# Substitutions in a minibinder against Streptomyces Sigma-70, region 4

The target was region 4 of Sigma-70 from Streptomyces: MPDHTHTASASASASANSYETWEALQPITRPGEVPITTPIAWMENRRGDHSLALLLCRNDPHRHGPTDALACLALGEAIRTELGHYRGSLVHDARRRGASWQQIADALDTDVPTVQQLLRDWADGQHRLYQAEPVTGRLGLSTAEHQAVLALIPDH

The starting design was a 79-residue minibinder: MTVKEELLRNFKMVIDAGALHPEFAAELIKEGYEILVEKGASEEVIRLFIKVQYNDHKKYKEVKEDPEVKRLKKKYLEN

A model of the two together, with the target as the first chain:
């Protein structure tokens, strides 16, 4: 019988975002169970497998409980949250490329103040990365770069 | 959010692109590495980038067999 109690768990902590860790997580029934760097495509593929099981595996007694439905919900919430985290950097990219605030608000089906807050939050995070030098090196936004991004926002 | 979490989120778009387009995963790793070097990222940040990207994409033939990705793995993950 294979030995599954060895250092793989300690190794998994050091490589929590690895493919092996993702393949070993079964089932996902809470969004927080998804490792932070798991690709959205992997989440959607697994969500799709669970969704398909709800329709096509009704005769499999191992699939009669609520797990497939819970997994669809949890993976859907994980995907929604992860896409939400991309919005700030994309607002910045859109502004740099000439989009108006209203065009960006329309793209997100929201209002201009919300879009501007997304940009502020992103810029603040990027400045925190810069402030973590020497750990990060010169990544993120320097003080001057941070202020330049904030200056894109009226009355910042 | 912690500094590490913000770093991992900066890496996440590259990870997502590679998962959608495995044929470009090795090139995305190499471009990301070059950008980090050009920006003056610390060795710790570069090591984390290579670790995360390789571990998530190592199953793809294009990544496993790419000579430069192998060099980066050896330099940053095997010291």
């Amino acid at each position: 019988m294979p030995d599954h109690t060895h250092t793989a768990s300690a190794s998994a902590s050091a490589s929590a975002n690895s493919y092996e860790t993702w393949e070993a997580l079964q089932p996902i029934t809470r969004p927080g169970e998804v490792p932070i760097t798991t690709p959205i495509a992997w989440m959607e593929n697994r969500r799709g497998d669970h969704s398909l099981a709800l329709l096509l595996c009704r005769n499999d007694p191992h699939r009669h409980g609520p797990t497939d439905a819970l997994a669809c919900l949890a993976l859907g919430e994980a995907i929604r949250t992860e896409l939400g985290h991309y919005r700030g950097s994309l607002v910045h990219d859109a502004r740099r490329r000439g989009a108006s605030w209203q065009q960006i608000a329309d793209a997100l089906d929201t209002d201009v103040p919300t879009v501007q807050q997304l940009l502020r939050d992103w810029a603040d995070g990027q400045h925190r990365l810069y402030q973590a030098e020497p750990v990060t090196g010169r990544l993120g936004l320097s003080t001057a770069e941070h202020q330049a991004v904030l200056a894109l926002i009226p009355d910042h | 959010m912690t500094v590490k979490e913000e770093l991992l989120r900066n890496f996440k778009m590259v990870i997502d692109a590679g998962a959608l387009h495995p044929e470009f995963a090795a090139e995305l790793i190499k471009e990301g590495y070059e950008i980090l070097v050009e920006k003056g990222a610390s060795e710790e940040v570069i090591r984390l980038f290579i670790k995360v990207q390789y571990n998530d994409h190592k199953k793809y033939k294009e990544v496993k067999e790419d000579p430069e990705v192998k060099r980066l793995k050896k330099k940053y993950l095997e010291n």

The site spanned several stretches of the target: A16 to Y19, a loop and helix from I36 to M43, a helical face bearing E82, H85 and Y86, and a helix-and-loop region from G125 to L139. Binder helix 1 supplied most of the starting contacts, joined by helix 3 and loop residues such as S42.

All structures here were computed, and every statement about binding comes from a prediction rather than a measurement. Each round altered the parent sequence, meaning the best design up to then, and only a predicted improvement was carried forward.

## Round 1: K51Y

The binder with K51Y was a weaker predicted hit than the parent sequence. Neither lysine nor tyrosine at this helix 3 position held a lasting contact with the target. Binder K58 gained contacts with target A16 and N17, so the contacts did not explain the decline.

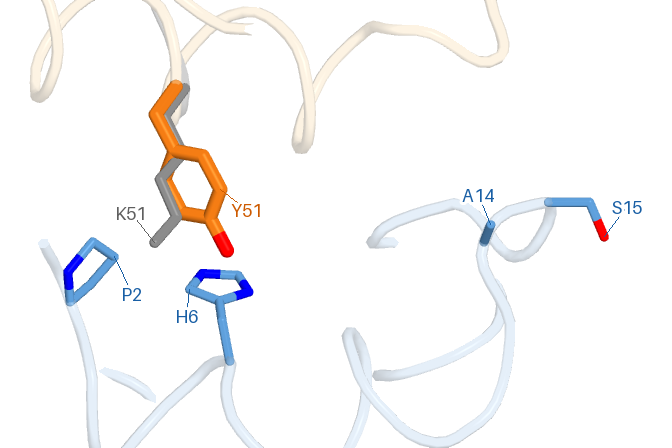
K51Y is shown with target P2, H6, A14 and S15, with the old side chain gray, the new one orange and the target's residues blue. Each close-up shows one of several predicted models, with close polar atoms joined by dashes; the description keeps to bonds found in a majority of the models.

## Round 2: L7F

What L7F did, basically, was reduce predicted binding. The helix 1 leucine had rested against target L129 and T136, whereas phenylalanine met L139 instead. Binder S42 lost its hydrogen bonds to the backbone of target V135 and T136, and binder L8 left target I36. The rigid ring may have fitted poorly enough to disturb the neighbouring contacts.

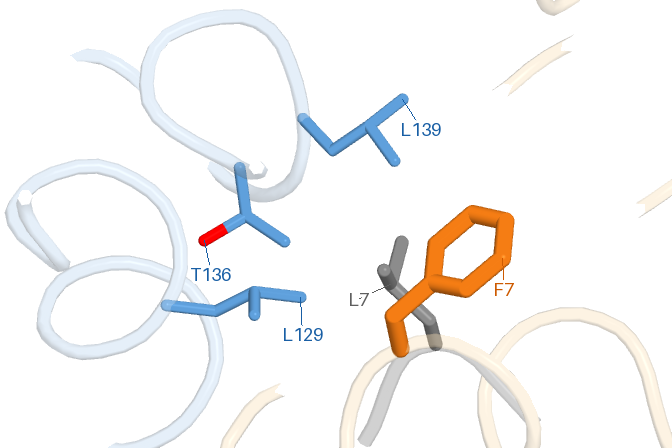
L7F is shown with target L129, T136 and L139.

## Round 3: L20F

Within the binder, the L20F change decreased predicted affinity for the target. Leucine in helix 1 had only grazed target A41, and phenylalanine made fuller contact. However, binder E6 lost its salt bridge to target R128, and binder S42 its packing against target T136. These distant losses may have outweighed the local gain.

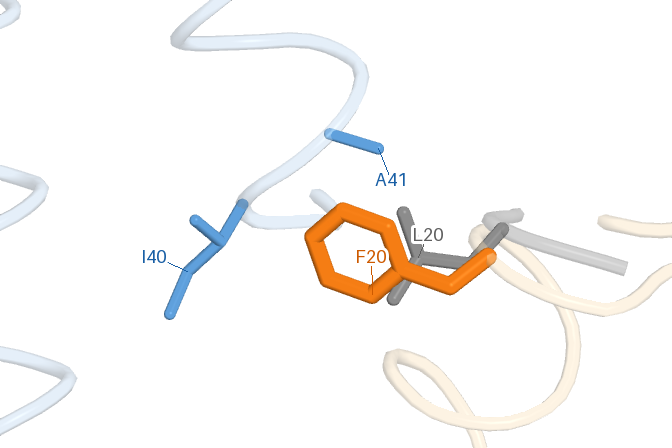
L20F is shown with target I40 and A41.

## Round 4: V3I and A41F

Due to V3I and A41F, the modelled interaction was undermined. Isoleucine in helix 1 kept valine's contact with target A132. In the binder's loop, alanine had brushed target T136 and G137, while phenylalanine reached R138 and L139.

Binder L7 also gained target L139, but binder S42 lost its hydrogen bond to target V135, and binder E6 and L8 lost some packing. Neither substitution could be blamed alone.

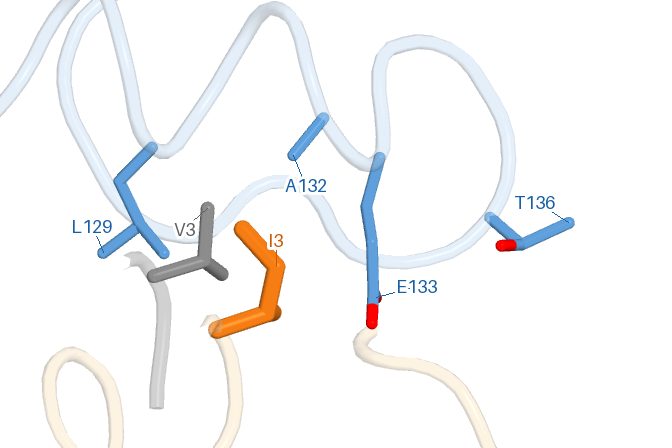
V3I is shown with target L129, A132, E133 and T136.

## Round 5: L7R

With L7R, the complex was predicted to be more loosely bound. Arginine traded leucine's contacts with target L129 and T136 for E133 and L139. Binder S42 again lost its bond to target V135, binder V45 left target T136, and the salt bridge from binder E6 disappeared. Like phenylalanine, the long, charged arginine seemed a poor match for the space leucine had filled.

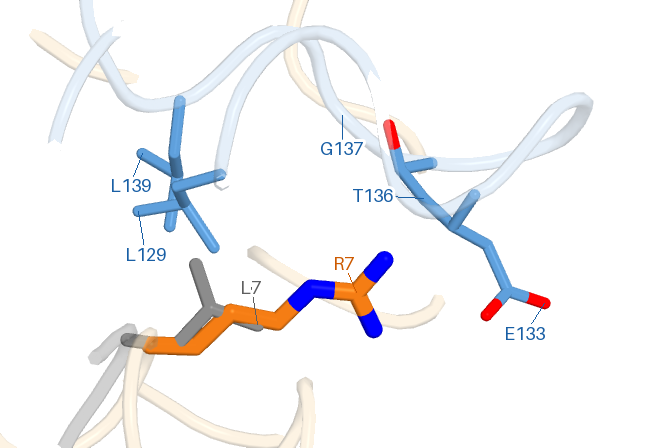
L7R is shown with target L129, E133, T136, G137 and L139.

## Round 6: M13I and K58Y

The binder with M13I and K58Y was a stronger predicted hit than the parent sequence. Isoleucine in helix 1 kept methionine's contact with target Y86. In helix 3, lysine had lacked a consistent partner, while tyrosine lay against target N17.

Binder N55 and D56 gained hydrogen bonds to target S18, and binder D16 gained packing with target Y86, although binder E6, L7 and L8 lost some packing. The tyrosine may have helped settle helix 3 against the target, but the substitutions were never tested separately. Both entered the parent sequence.

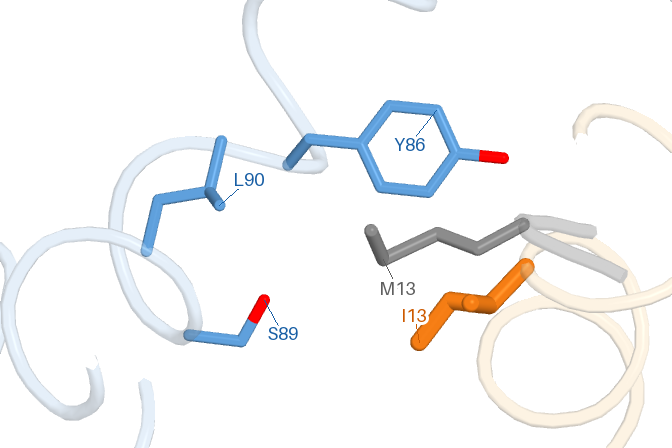
M13I is shown with target Y86, S89 and L90.

## Round 7: L7P and L8I

What L7P and L8I did together was reduce predicted binding. Proline kept the contact with target L129 and added L139, while isoleucine retained target I36. Binder I13 gained a hydrogen bond to target Y86, but binder E6 left target G125 and binder L36 left target L139. Proline cannot donate a backbone hydrogen bond and may have strained helix 1, though its effect was not isolated.

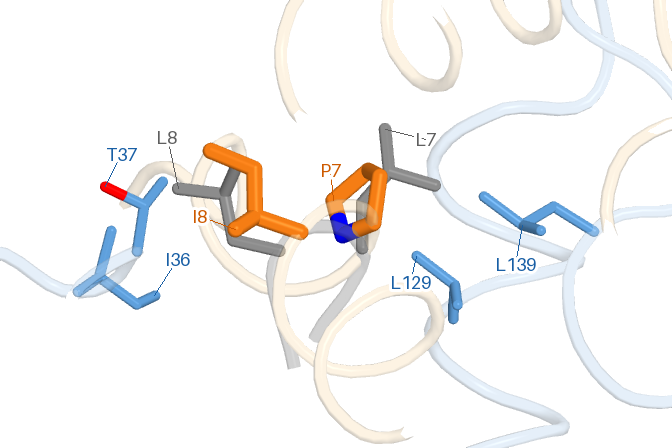
L7P and L8I are shown with target I36, T37, L129 and L139.

## Round 8: D56I

Within the binder, the D56I change increased predicted affinity for the target. Aspartate in helix 3 had formed hydrogen bonds to target S18 and T37, whereas isoleucine nestled against P39 and W42. Covering these rings with a well-fitting nonpolar side chain was plausibly worth more than the polar bonds, for which water competes.

Binder G40 also gained a backbone hydrogen bond with target R138, and binder E6 regained target L129, while binder K12 left target T37. D56I joined the parent sequence.

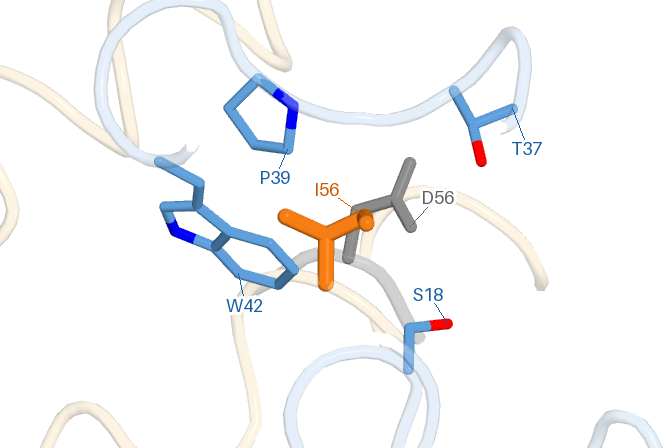
D56I is shown with target S18, T37, P39 and W42.

## Round 9: I56L

Due to I56L, the predicted interaction was weakened. Leucine kept both of isoleucine's partners, target P39 and W42, and added S18, so no lost contact accounted for the result. The two side chains are isomers, which suggested that isoleucine's branching near the backbone gave the better fit. The parent kept I56.

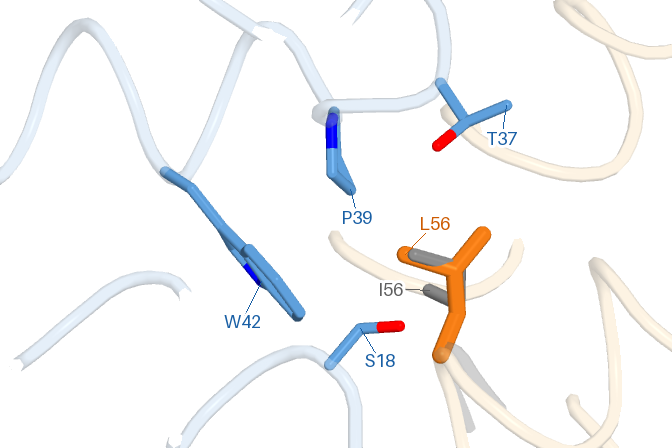
I56L is shown with target S18, T37, P39 and W42.

## Round 10: K12H

With K12H, the modelled complex seemed more loosely bound. Lysine in helix 1 had made a salt bridge with target E82 and a hydrogen bond to the backbone of target T38. Histidine bonded to the backbone of target I36 instead, touched T37 and hydrogen-bonded to E82; the binder's backbone bond to target Y86 remained. Shorter and usually uncharged, histidine probably could not replace lysine's charge pairing.

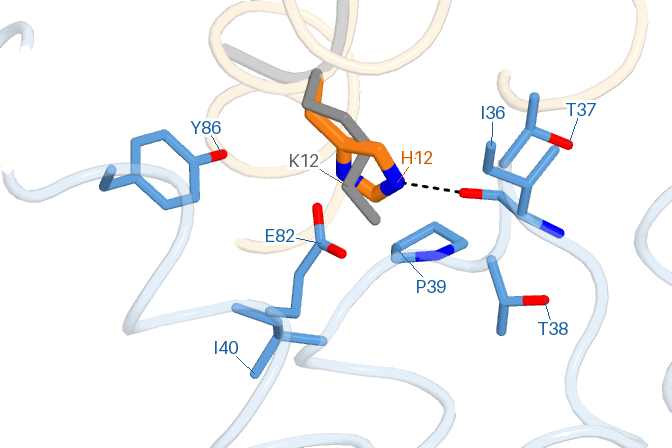
K12H is shown with target I36, T37, T38, E82 and Y86.

## Round 11: D16W

The binder with D16W was a far weaker predicted hit than the parent sequence. Aspartate in helix 1 had touched target I40 and Y86, hydrogen-bonding to the backbone of the first and also to the second. Tryptophan lay against target I40 and L83 but made neither bond. Binder K12 also exchanged its backbone bond to target Y86 for simple packing. The spot appeared to need a small hydrogen-bond acceptor, despite its hydrophobic neighbours.

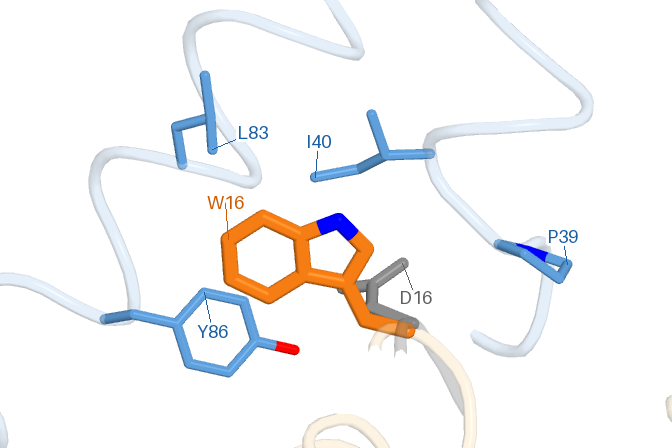
D16W is shown with target P39, I40, L83 and Y86.

## Round 12: L7F

What L7F did in the updated parent sequence was sharply reduce predicted binding. This time phenylalanine kept target L129, but it again exchanged T136 for L139. Binder K12 and V45 gained packing, yet binder E6 left target L129, and binder G40 and S42 lost their bonds to target R138 and V135. As in round 2, the ring seemed to unsettle the pairing between the binder and target loops.

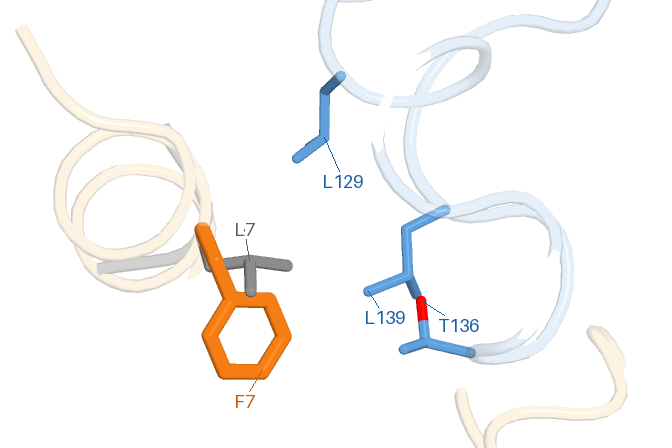
L7F is shown in the updated parent with target L129, T136 and L139.

## Round 13: L8E and R9G

Within helix 1, the L8E and R9G changes greatly decreased predicted affinity. Glutamate kept leucine's contacts with target I36 and T37, but brought a charge to a largely nonpolar patch. Arginine had touched target I36 and H85, hydrogen-bonded to H85 and formed a salt bridge with E82. Glycine, which also tends to destabilize helices, kept none of this. Losing arginine was a likely cause, although glutamate may have contributed.

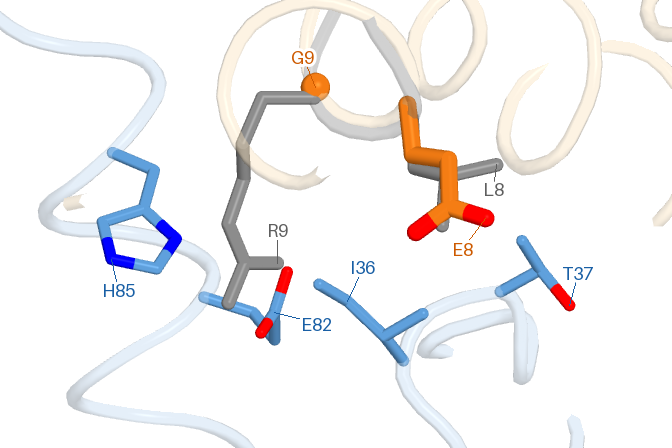
L8E and R9G are shown with target I36, T37, E82 and H85.

## Round 14: L20E

After L20E, the predicted interaction was essentially undisturbed. Leucine had by now settled against target A41, while glutamate made only glancing contact. That contact seemed to matter little, consistent with fuller packing having failed to help in round 3. The parent kept L20.

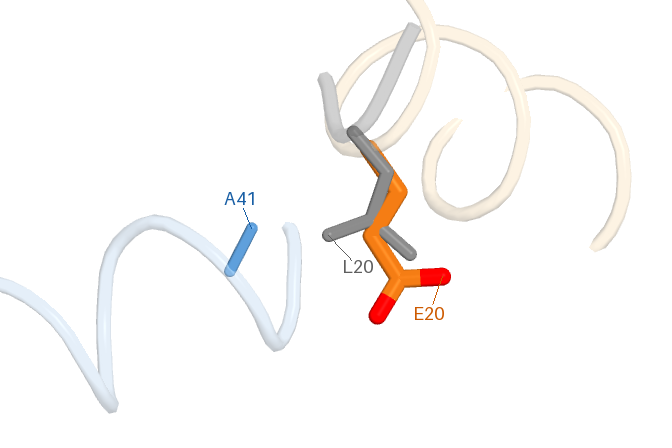
L20E is shown with target A41.

## Round 15: A41M and E44Q

With A41M and E44Q, the modelled complex seemed much more loosely bound. The binder's loop alanine had skimmed target T136, G137 and L139, while methionine pressed against G137, R138 and L139. In helix 3, glutamine lost glutamate's faint contact with target V135.

Binder K12 regained target T37, but binder E6 left target L129, and binder G40 and S42 lost their bonds to target R138 and V135. Bulk at binder position 41 may have pushed the loops apart, though both here and in round 4 a second substitution confounded the result.

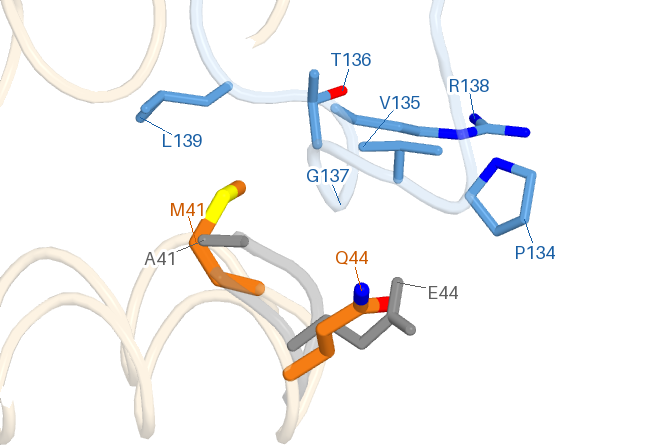
A41M and E44Q are shown with target V135, T136, G137, R138 and L139.

## Round 16: V3R

The binder with V3R was a weaker predicted hit than the parent sequence. Arginine kept valine's contact with target A132, and binder L7 gained target L139. However, binder E6 left target G125 and L129, and binder G40 lost its bond to target R138. A larger side chain may have shifted the start of helix 1.

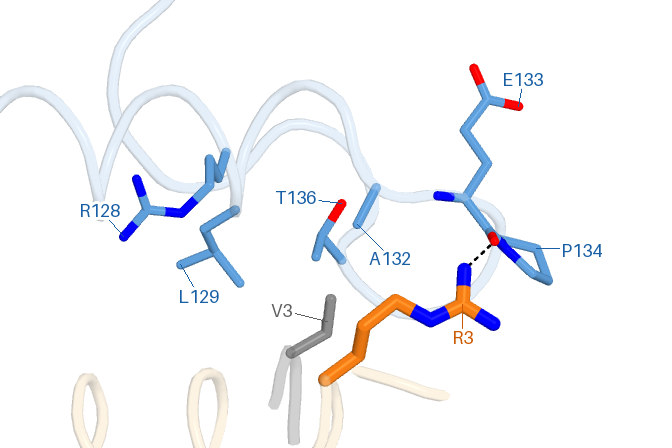
V3R is shown with target R128, L129, A132 and E133.

## Round 17: D16Y

What D16Y did was greatly reduce predicted binding. Tyrosine still touched target I40 but lost both of aspartate's hydrogen bonds. Binder K12's backbone bond and binder I13's contact with target Y86 also disappeared, as did binder S42's packing against target T136. As with tryptophan, a bulky ring apparently could not reproduce the compact polar network.

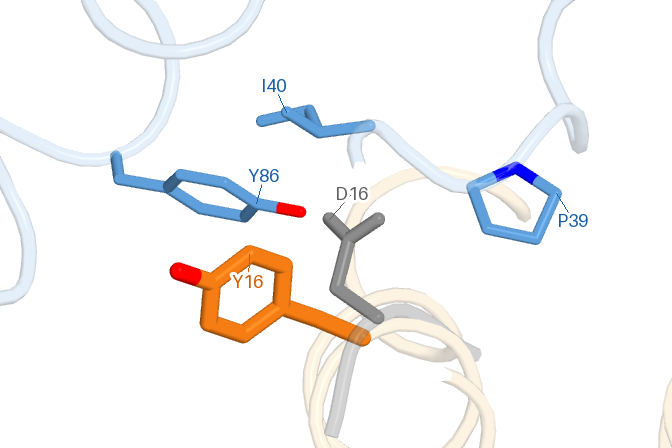
D16Y is shown with target P39, I40 and Y86.

## Round 18: L8V and S42L

Within the binder, the L8V and S42L changes greatly decreased predicted affinity. The shorter valine kept target I36 but lost T37. Serine had touched target T136 and bonded to the backbone of V135 and T136, whereas leucine only skimmed P134 and G137. Binder G40's bond to target R138 and binder E6's contact with target L129 also vanished. Disrupted loop pairing was a plausible cause, though the two effects could not be separated.

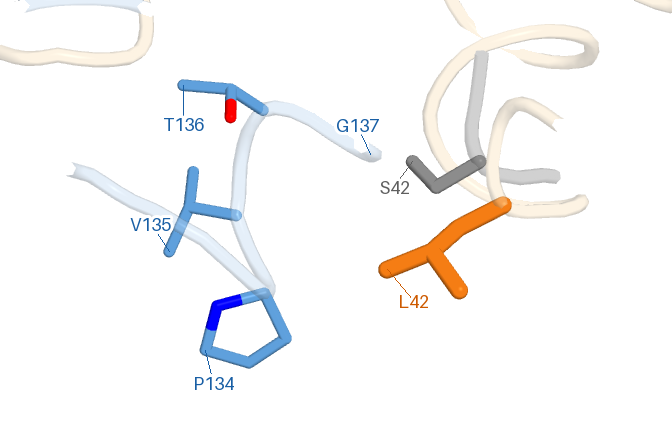
S42L is shown with target P134, V135, T136 and G137.

## The final design

The best design came from round 8 and carried M13I, D56I and K58Y: MTVKEELLRNFKIVIDAGALHPEFAAELIKEGYEILVEKGASEEVIRLFIKVQYNIHYKYKEVKEDPEVKRLKKKYLEN

Its interface was modelled with confidence, and its predicted binding was far better than that of the starting design.

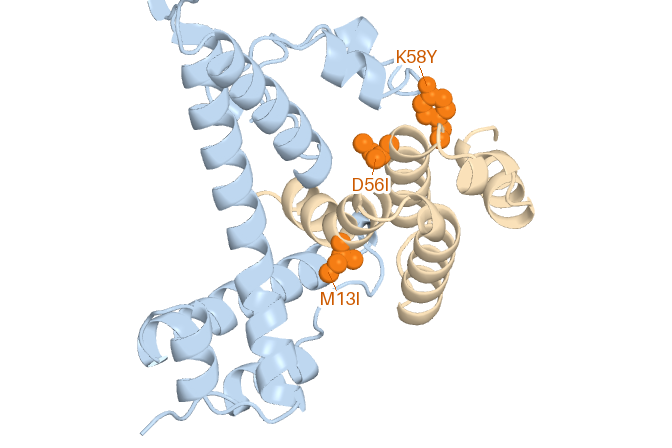
The final complex is shown with the target pale blue, the binder pale orange and the side chains that differ from the start as orange spheres.

## What the predictions favored

Along binder helix 1, the predictions favored a small acceptor, D16, for target Y86 and the backbone of target I40. They also favored long, positive side chains facing target E82: K12 and, less directly tested, R9. Aliphatic residues flanked this polar core, with binder V3 at target A132, binder L7 at target L129 and T136, and binder L8 at target I36 and T37.

On helix 3, isoleucine at binder position 56 suited target P39 and W42 better than aspartate or leucine. Binder Y58 at target N17 and binder I13 at target Y86 were favored as a pair. In the binder's loop, the small G40, A41 and S42 appeared to allow close pairing with target V135 to R138, although that evidence came from double substitutions.

The predictions argued against aromatic rings at binder positions 7, 16 and 20, arginine at 3 or 7, and probably bulk at 41 or 42. Extra contacts generally failed to pay when they came at the expense of existing hydrogen bonds to the target's backbone; the clearest gain from a single substitution came from covering P39 and W42 with a nonpolar side chain of suitable shape.